Nanobody against S-adenosylmethionine decarboxylase from Paracoccaceae: a review of the design and its mutations

The target is S-adenosylmethionine decarboxylase from a Paracoccaceae bacterium, possibly one domain of the full protein. This enzyme family supplies the decarboxylated S-adenosylmethionine used in polyamine synthesis. The binder is a nanobody of 115 residues, and both chains are numbered sequentially from their first residue. Every structure, contact and ranking discussed here is computed, not measured, so any effect on binding is a prediction.

Target sequence: MHSHILLKATLDASNPLLTNTVFGSSFLIEWIRMNGMNIIGKPVMHKFETQKDCVNKPGGISGIALLCESHVSIHTYPEIQTIYADMFSCKILDKEKNLSFIKRYEPKSMDFDLIFRN

Starting binder sequence: QVQLQESGGGLVQAGGSLRLSCAVSGISASKLYTYWYRQAPGKQRELVAIIMRKGNTAYADSAKGRFTISRDNTKNTVYLQMDNLKPEDTAVYYCNARYGSSQYWGQGTQVTVSS

A model of the two together, with the target as the first chain:
């Protein structure tokens, strides 16, 4: 049985998770660690320039981390103050622990789903 | 208005420790996303550490395991504790804070690490 967390959240415009790759990398690493999982290597992070990379993500970041049996990712959209993140895991994830973790990053609103996949 | 004043820099031997302070006036420090940056001569300013309003932190790779950012709300001050200092840490250290669309910088404090 696999678990999949789907997250959409809105943040304060100055929240560093929207635009800062150091903070985004830390978010992915800590999210993995709090679920008792081990990352392979480092997160792969990319900062988007205002015009040259993607017209719909100016100043945003994308990140992904590989685990032995899983992945975790984030994509941010500063112009609409929104993040999308997911975690696909071979473990049964705890909804309340993961909600508490996300809340430490100060979302203004969130849409959080935990799906079990057979 | 909002002002940031750094202090605590100085000369220290390699392996030593310093604690930098960023005193905040004009706003509660708990309403700010606060950053420490540093700039060595001839180099670009680089991020060292971040603290969120609710206290979550992140560190650049050069700082991980050696530096700690923290905030004391009763003193309205953000700190950077720097341990196991190396000559490569020699730089002017700047406090930067963000509130809404506004951004504030301190004047900087010099840290010099001798071998």
């Amino acid at each position: 049985m696999h678990s999949h967390i789907l997250l959409k959240a809105t943040l304060d415009a100055s929240n560093p998770l929207l635009t800062n790759t150091v903070f985004g990398s830390s978010f992915l690493i800590e999210w993995i660690r709090m679920n008792g999982m081990n990352i392979i290597g480092k997160p792969v992070m990319h900062k988007f320039e205002t015009q040259k990379d993607c017209v719909n993500k100016p100043g945003g970041i994308s990140g992904i981390a590989l685990l032995c049996e899983s992945h975790v990712s984030i994509h941010t959209y500063p112009e609409i103050q929104t993040i999308y993140a997911d975690m696909f895991s071979c473990k049964i994830l705890d909804k309340e622990k993961n909600l508490s973790f996300i809340k430490r990053y100060e979302p203004k609103s969130m849409d959080f789903d935990l799906i079990f996949r057979n | 208005q909002v002002q940031l004043q750094e202090s605590g820099g100085g000369l220290v031997q390699a392996g030593g420790s310093l604690r930098l302070s960023c005193a905040v006036s004009g706003i509660s420090a708990s309403k700010l996303y606060t950053y420490w940056y540093r700039q060595a001569p001839g180099k670009q300013r680089e991020l060292v550490a971040i603290i969120m309003r609710k206290g979550n932190t992140a560190y650049a790779d050069s700082a991980k395991g050696r530096f700690t950012i923290s905030r004391d709300n009763t003193k309205n001050t953000v700190y950077l504790q720097m341990d196991n200092l190396k000559p490569e840490d020699t730089a002017v250290y700047y406090c930067n804070a963000r509130y809404g669309s506004s951004q504030y910088w301190g004047q900087g404090t010099q840290v010099t690490v001798s071998s």

The starting design sits on a compact patch of the target built from three stretches: the loop and helix start around D12, S14, N15 and P16, the helix carrying V22, F23 and S26, and the segment K103, R104, Y105 and E106. The patch mixes greasy surface (P16, V22, F23) with charge of both signs (D12 and E106 acidic, K42, K103 and R104 basic).

Most of the binder's contacts come from CDR2. I50 and M52 both pack on the target's P16 and F23, and M52 also reaches Y105 and E106. R53 forms salt bridges with D12 and E106, and its backbone hydrogen-bonds to E106. K54 packs on E106 and makes a backbone hydrogen bond to it as well. The side chain of N56 hydrogen-bonds to the backbone of R104, and the small A58 packs on F23. From CDR1, Y33 covers S14, N15, P16 and E106 and adds a hydrogen bond to E106. Two framework residues complete the interface: L47 packs on V22, and D61 forms a salt bridge with K42.

Trial 1 tests the mutation Y33L in CDR1. In the starting design Y33 lies across S14, N15, P16 and E106 and hydrogen-bonds to E106; leucine keeps a greasy side chain but gives up the ring and the hydroxyl. The mutant underperforms in silico by a wide margin, so the starting design remains the incumbent. In the model L33 packs only on P16, and the neighbouring R53 loses its backbone hydrogen bond to E106. The likely reason is that this partly polar corner needs tyrosine's combination of a broad ring and a hydroxyl, which leucine cannot supply.

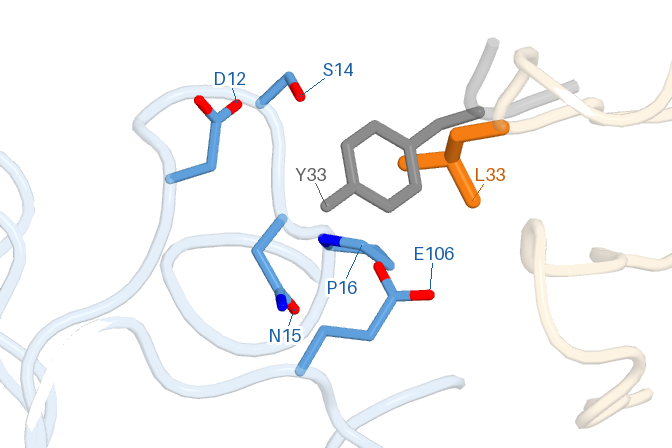
Close-up of Y33L, with the old side chain in gray, the new one in orange, and the target's D12, S14, N15, P16 and E106 in blue. The close-ups each come from a single predicted structure, whose polar contacts are dashed; the text goes by what most predictions agree on, which may be fewer bonds.

Trial 2 moves to the end of CDR2 with A58I. A58 is a small residue packed on the target's F23, and isoleucine offers more greasy surface at the same spot. It ranks far lower than the incumbent and is not kept. The model shows I58 touching Y105 as well as F23, yet the salt bridge between the binder's D61 and the target's K42 disappears, and the binder's K64 ends up near the like-charged R33 of the target while also pairing with E30. The extra bulk probably shifts the surrounding contacts, at a cost greater than the added packing repays.

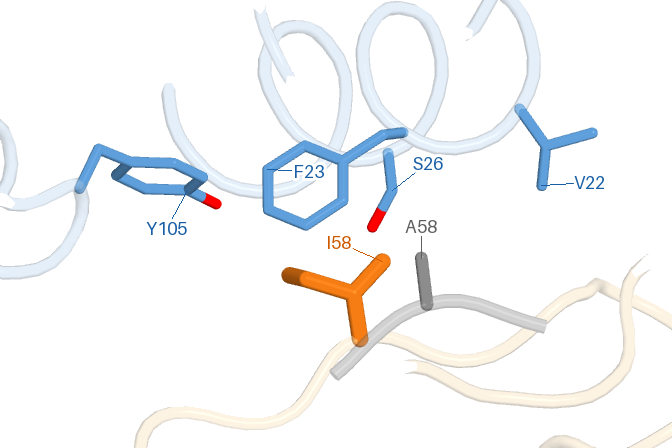
Close-up of A58I, with the target's V22, F23, S26 and Y105 drawn.

Trial 3 is K54L, in the middle of CDR2. K54 packs on E106 and hydrogen-bonds to it through its backbone, so the mutation removes a positive charge sitting beside an acidic residue. K54L is predicted to be beneficial, and the design carrying L54 becomes the incumbent. The listed contacts are the same before and after, including the backbone hydrogen bond, so they do not explain the gain. One possibility is that a lysine here is poorly placed next to the basic K103 and R104, a problem that an uncharged leucine avoids.

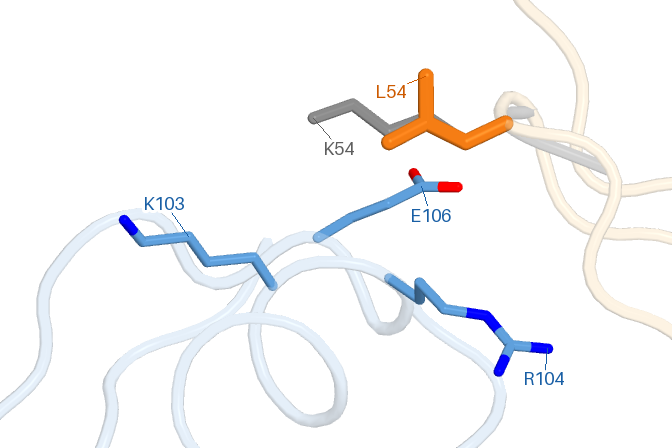
Close-up of K54L, with the target's K103, R104 and E106 drawn.

Trial 4 introduces T57R, also in CDR2. T57 is at the fringe of the interface, only grazing F23 and S26, and arginine brings length and a positive charge. The predicted effect is neutral: the mutant ranks about level with the incumbent, which stays in place. R57 makes the same slight contact with F23 and S26 as threonine did. The side chain appears to find no partner for its charge, which would explain why so large a substitution changes so little.

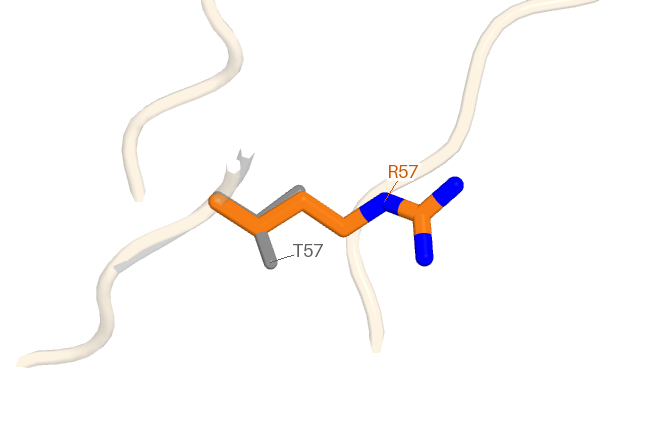
Close-up of T57R, where no target residue is close enough to be drawn.

Trial 5 applies N56V to the incumbent with L54. N56 packs on R104 and Y105 and hydrogen-bonds to R104; valine is of similar size but cannot make that bond. The mutation is expected to help, and N56V joins K54L in the new incumbent. V56 keeps its packing on R104 and Y105 and adds contact with F23. A compact greasy side chain seems to suit the neighbourhood of F23 better than a polar amide does, even at the price of a hydrogen bond.

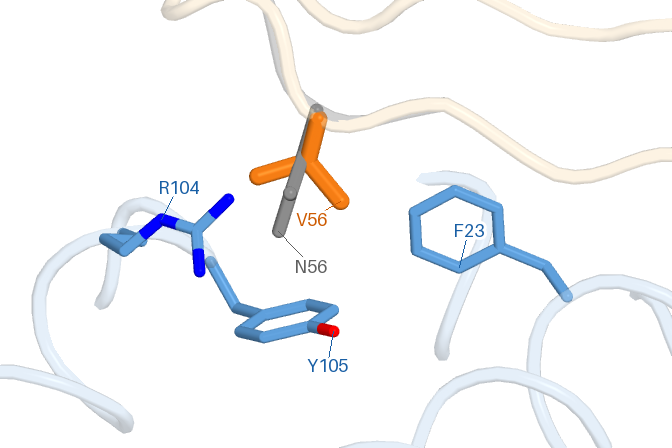
Close-up of N56V, with the target's F23, R104 and Y105 drawn.

Trial 6 swaps one basic residue for another with R53K. In the incumbent R53 forms a salt bridge with E106 and a backbone hydrogen bond to the same residue. Lysine ranks about the same as arginine, and the incumbent keeps R53. The backbone hydrogen bond survives and K53 still packs on E106, although the salt bridge is no longer seen. A positive charge beside the acidic E106 may be enough here, whichever residue provides it.

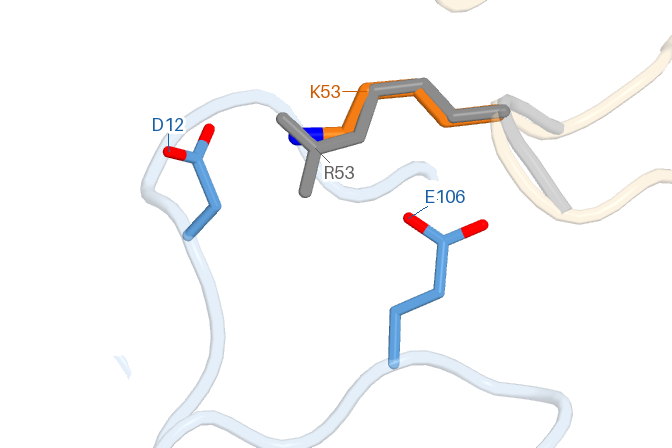
Close-up of R53K, with the target's D12 and E106 drawn.

Trial 7 returns to position 56 with V56Y. The valine now there packs on F23, R104 and Y105, and tyrosine would replace it with a large aromatic ring carrying a hydroxyl. In silico the mutant falls far behind the incumbent, so V56 stays. Y56 still packs on R104 and Y105 and gains a hydrogen bond to Y105, while R53 picks up a salt bridge with D12, but the contact with F23 is lost. The ring is probably too big to sit against F23 as valine does, and the new polar contacts do not make up for it.

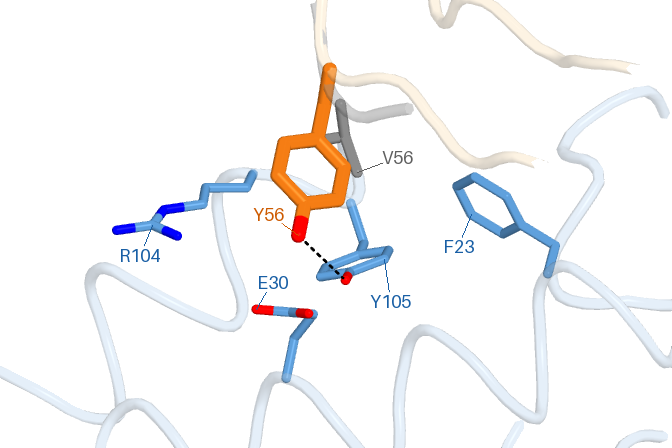
Close-up of V56Y, with the target's F23, E30, R104 and Y105 drawn.

Trial 8 is M52L, a conservative change in CDR2. M52 packs on P16, F23, Y105 and E106, and leucine is another greasy side chain of comparable size. No real difference is predicted between the two, and the incumbent retains methionine. L52 touches the same four target residues, so the like-for-like result is unsurprising.

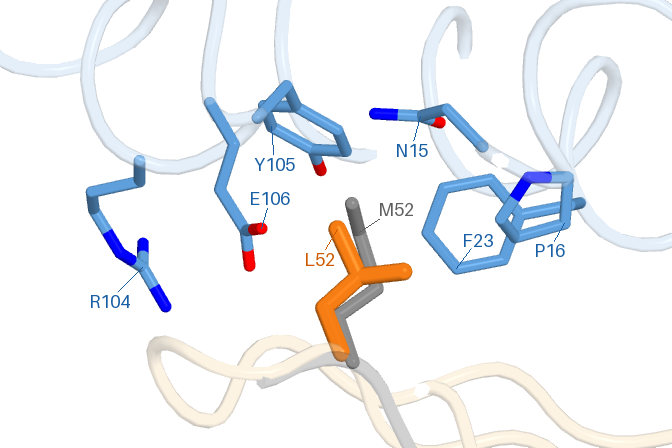
Close-up of M52L, with the target's N15, P16, F23, R104, Y105 and E106 drawn.

Trial 9 puts proline at position 53, as R53P. R53 holds E106 both through its charged side chain and through its backbone, and proline has neither the charge nor a free backbone NH. The mutation is predicted to be strongly deleterious, and R53 stays in the incumbent. P53 still packs on E106, but the salt bridge and the backbone hydrogen bond are both gone, and Y33 loses its packing on E106; a new backbone hydrogen bond from the binder's G100 to S14 does not offset this. Since lysine was tolerated at this position, the loss of positive charge is a plausible cause, though proline's effect on the backbone cannot be separated from it.

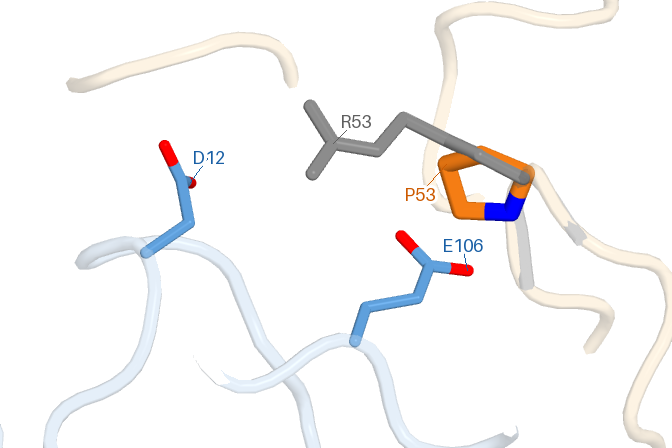
Close-up of R53P, with the target's D12 and E106 drawn.

Trial 10 is a more drastic change at position 52, M52S. The methionine packs on P16, F23, Y105 and E106, and serine would give up nearly all of that greasy surface for a small polar side chain. M52S outperforms the incumbent in silico, and the new incumbent carries S52, L54 and V56. S52 itself only skims F23 and E106. The I50 contact with P16 goes, as do the backbone hydrogen bonds from R53 and L54 to E106. In exchange Y33 hydrogen-bonds to N15, L54 packs on R104, and the backbone of T57 hydrogen-bonds to S26. A small residue at 52 may let its neighbours settle more favourably, although the contacts show a trade and not a clear surplus.

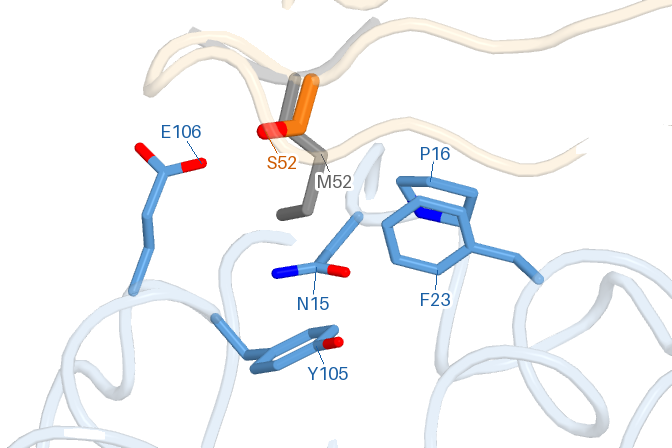
Close-up of M52S, with the target's N15, P16, F23, Y105 and E106 drawn.

Trial 11 tries L54P on this incumbent. L54 now packs on R104 and E106, and its backbone no longer hydrogen-bonds to the target, so proline has no such bond to break. The two versions rank about equally, and L54 is retained. P54 keeps E106 but loses R104, while S52 gains packing on F23. An uncharged, greasy residue of moderate size seems sufficient at this position.

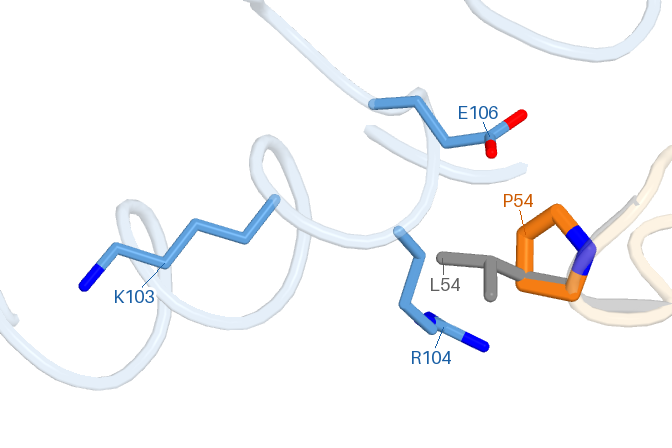
Close-up of L54P, with the target's K103, R104 and E106 drawn.

Trial 12 is Y59V, at the edge of CDR2. Y59 makes only glancing contact with V22, so the mutation trims a large ring that does little at the interface. Its predicted effect is neutral, and the incumbent is unchanged. V59 grazes V22 just as the tyrosine did, while I50 gains packing on P16 and N20. With so little contact to lose, the size of this side chain appears to matter little.

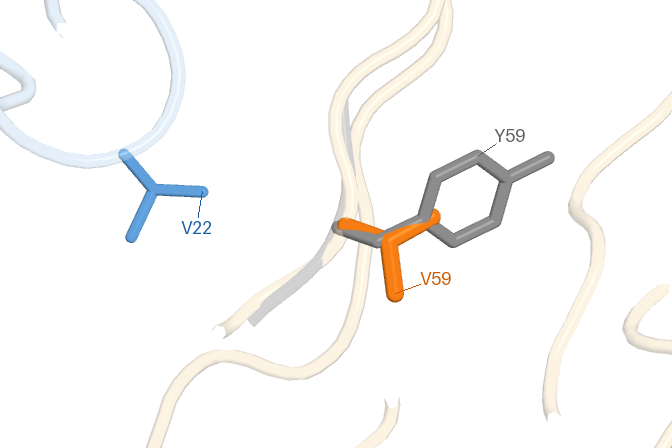
Close-up of Y59V, with the target's V22 drawn.

Trial 13 goes back to position 58 with A58Y. In the incumbent A58 packs on V22 and F23, and tyrosine would put a large aromatic ring in place of a single methyl group. The mutant is expected to hurt binding badly and is set aside. The model does not settle on a reliable arrangement for this complex, so there are no new contacts to interpret. Size is the likeliest objection, since alanine's spot lies directly against two greasy target residues.

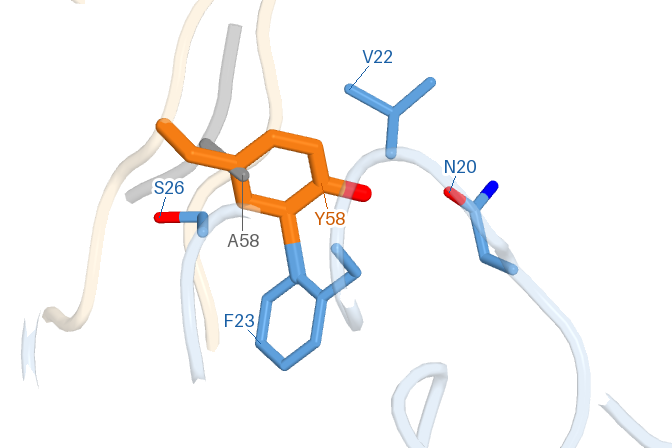
Close-up of A58Y, with the target's N20, V22, F23 and S26 drawn.

Trial 14 tests S52K. S52 barely meets F23 and E106, and lysine would add a long, positively charged chain, in principle able to reach E106. It ranks far below the incumbent, which keeps serine. Here too the predicted placement is too uncertain to read contacts from. Burying a charge near F23, close to the basic R104, is a reasonable suspect, but the model cannot confirm it.

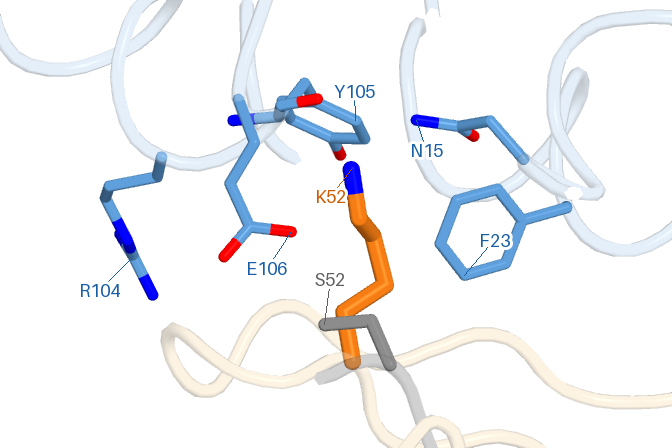
Close-up of S52K, with the target's N15, F23, R104, Y105 and E106 drawn.

Trial 15 repeats A58I, this time with S52, L54 and V56 in place. A58 packs on V22 and F23, and the question is whether the altered surroundings now leave room for isoleucine. They do not appear to: the mutant again underperforms by a large margin, and A58 stays. I58 packs on V22, F23 and S26, but V56 loses its contact with F23 and the backbone of T57 loses its hydrogen bond to S26. As before, the added bulk seems to gain contact locally while disturbing its neighbours.

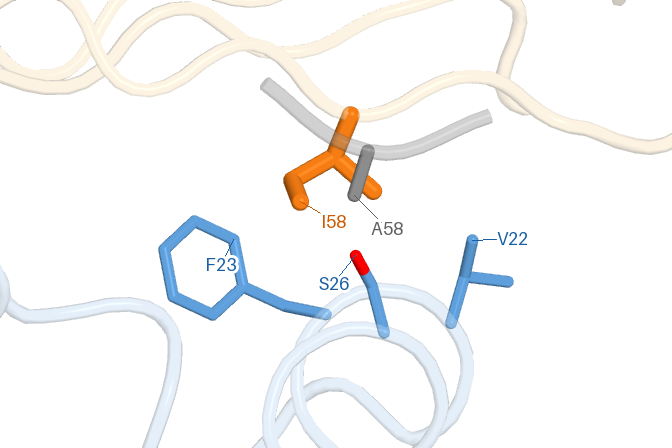
Close-up of A58I in the later design, with the target's V22, F23 and S26 drawn.

Trial 16 is Y59S, which replaces the same peripheral tyrosine with a small polar residue. Y59 still only brushes V22. The mutant ranks level with the incumbent, so Y59 is kept. S59 brushes V22 in the same way, which again suggests that this position lies too far out for its chemistry to count for much.

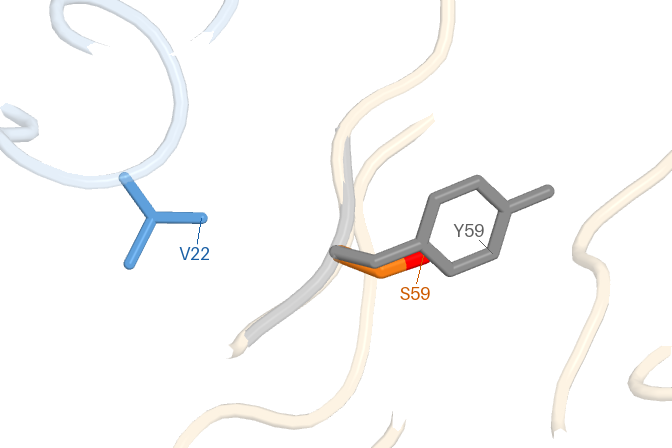
Close-up of Y59S, with the target's V22 drawn.

The overall best is therefore the incumbent from trial 10, the starting design with K54L, N56V and M52S. It is predicted to rank far above the start, and its modelled interface is confident.

Final binder sequence: QVQLQESGGGLVQAGGSLRLSCAVSGISASKLYTYWYRQAPGKQRELVAIISRLGVTAYADSAKGRFTISRDNTKNTVYLQMDNLKPEDTAVYYCNARYGSSQYWGQGTQVTVSS

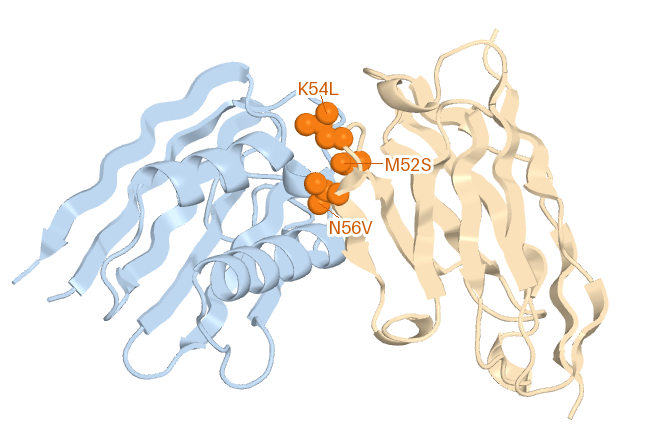
The whole final complex, with the target in pale blue, the binder in pale orange, and the side chains that differ from the start, S52, L54 and V56, as orange spheres.

Taken together, the predictions favor a binder that fits closely around F23 and keeps a positive charge near E106. At position 33 they favor tyrosine, which in the final model packs on S14, N15 and P16 and hydrogen-bonds to N15 and E106; leucine, the only alternative tried, fares much worse. Position 53 calls for a basic side chain facing E106, with arginine and lysine about equal and proline best avoided. Position 54 does better with leucine than with lysine, and proline matches leucine, so an uncharged residue looks preferable beside K103 and R104. Position 56 favors compact, greasy valine over both asparagine and the much bulkier tyrosine. Position 58 should stay small: alanine lies against V22 and F23, and isoleucine, tried in two backgrounds, and tyrosine are both strongly disfavored. Position 52 favors serine, accepts methionine or leucine at some cost, and rejects lysine, though why serine wins is less certain. Positions 57 and 59 tolerate change and are better used for other needs than for affinity. L47 on V22, I50 on F23 and D61 with K42 also support the final model, but none of the three has been varied, so their importance remains an assumption.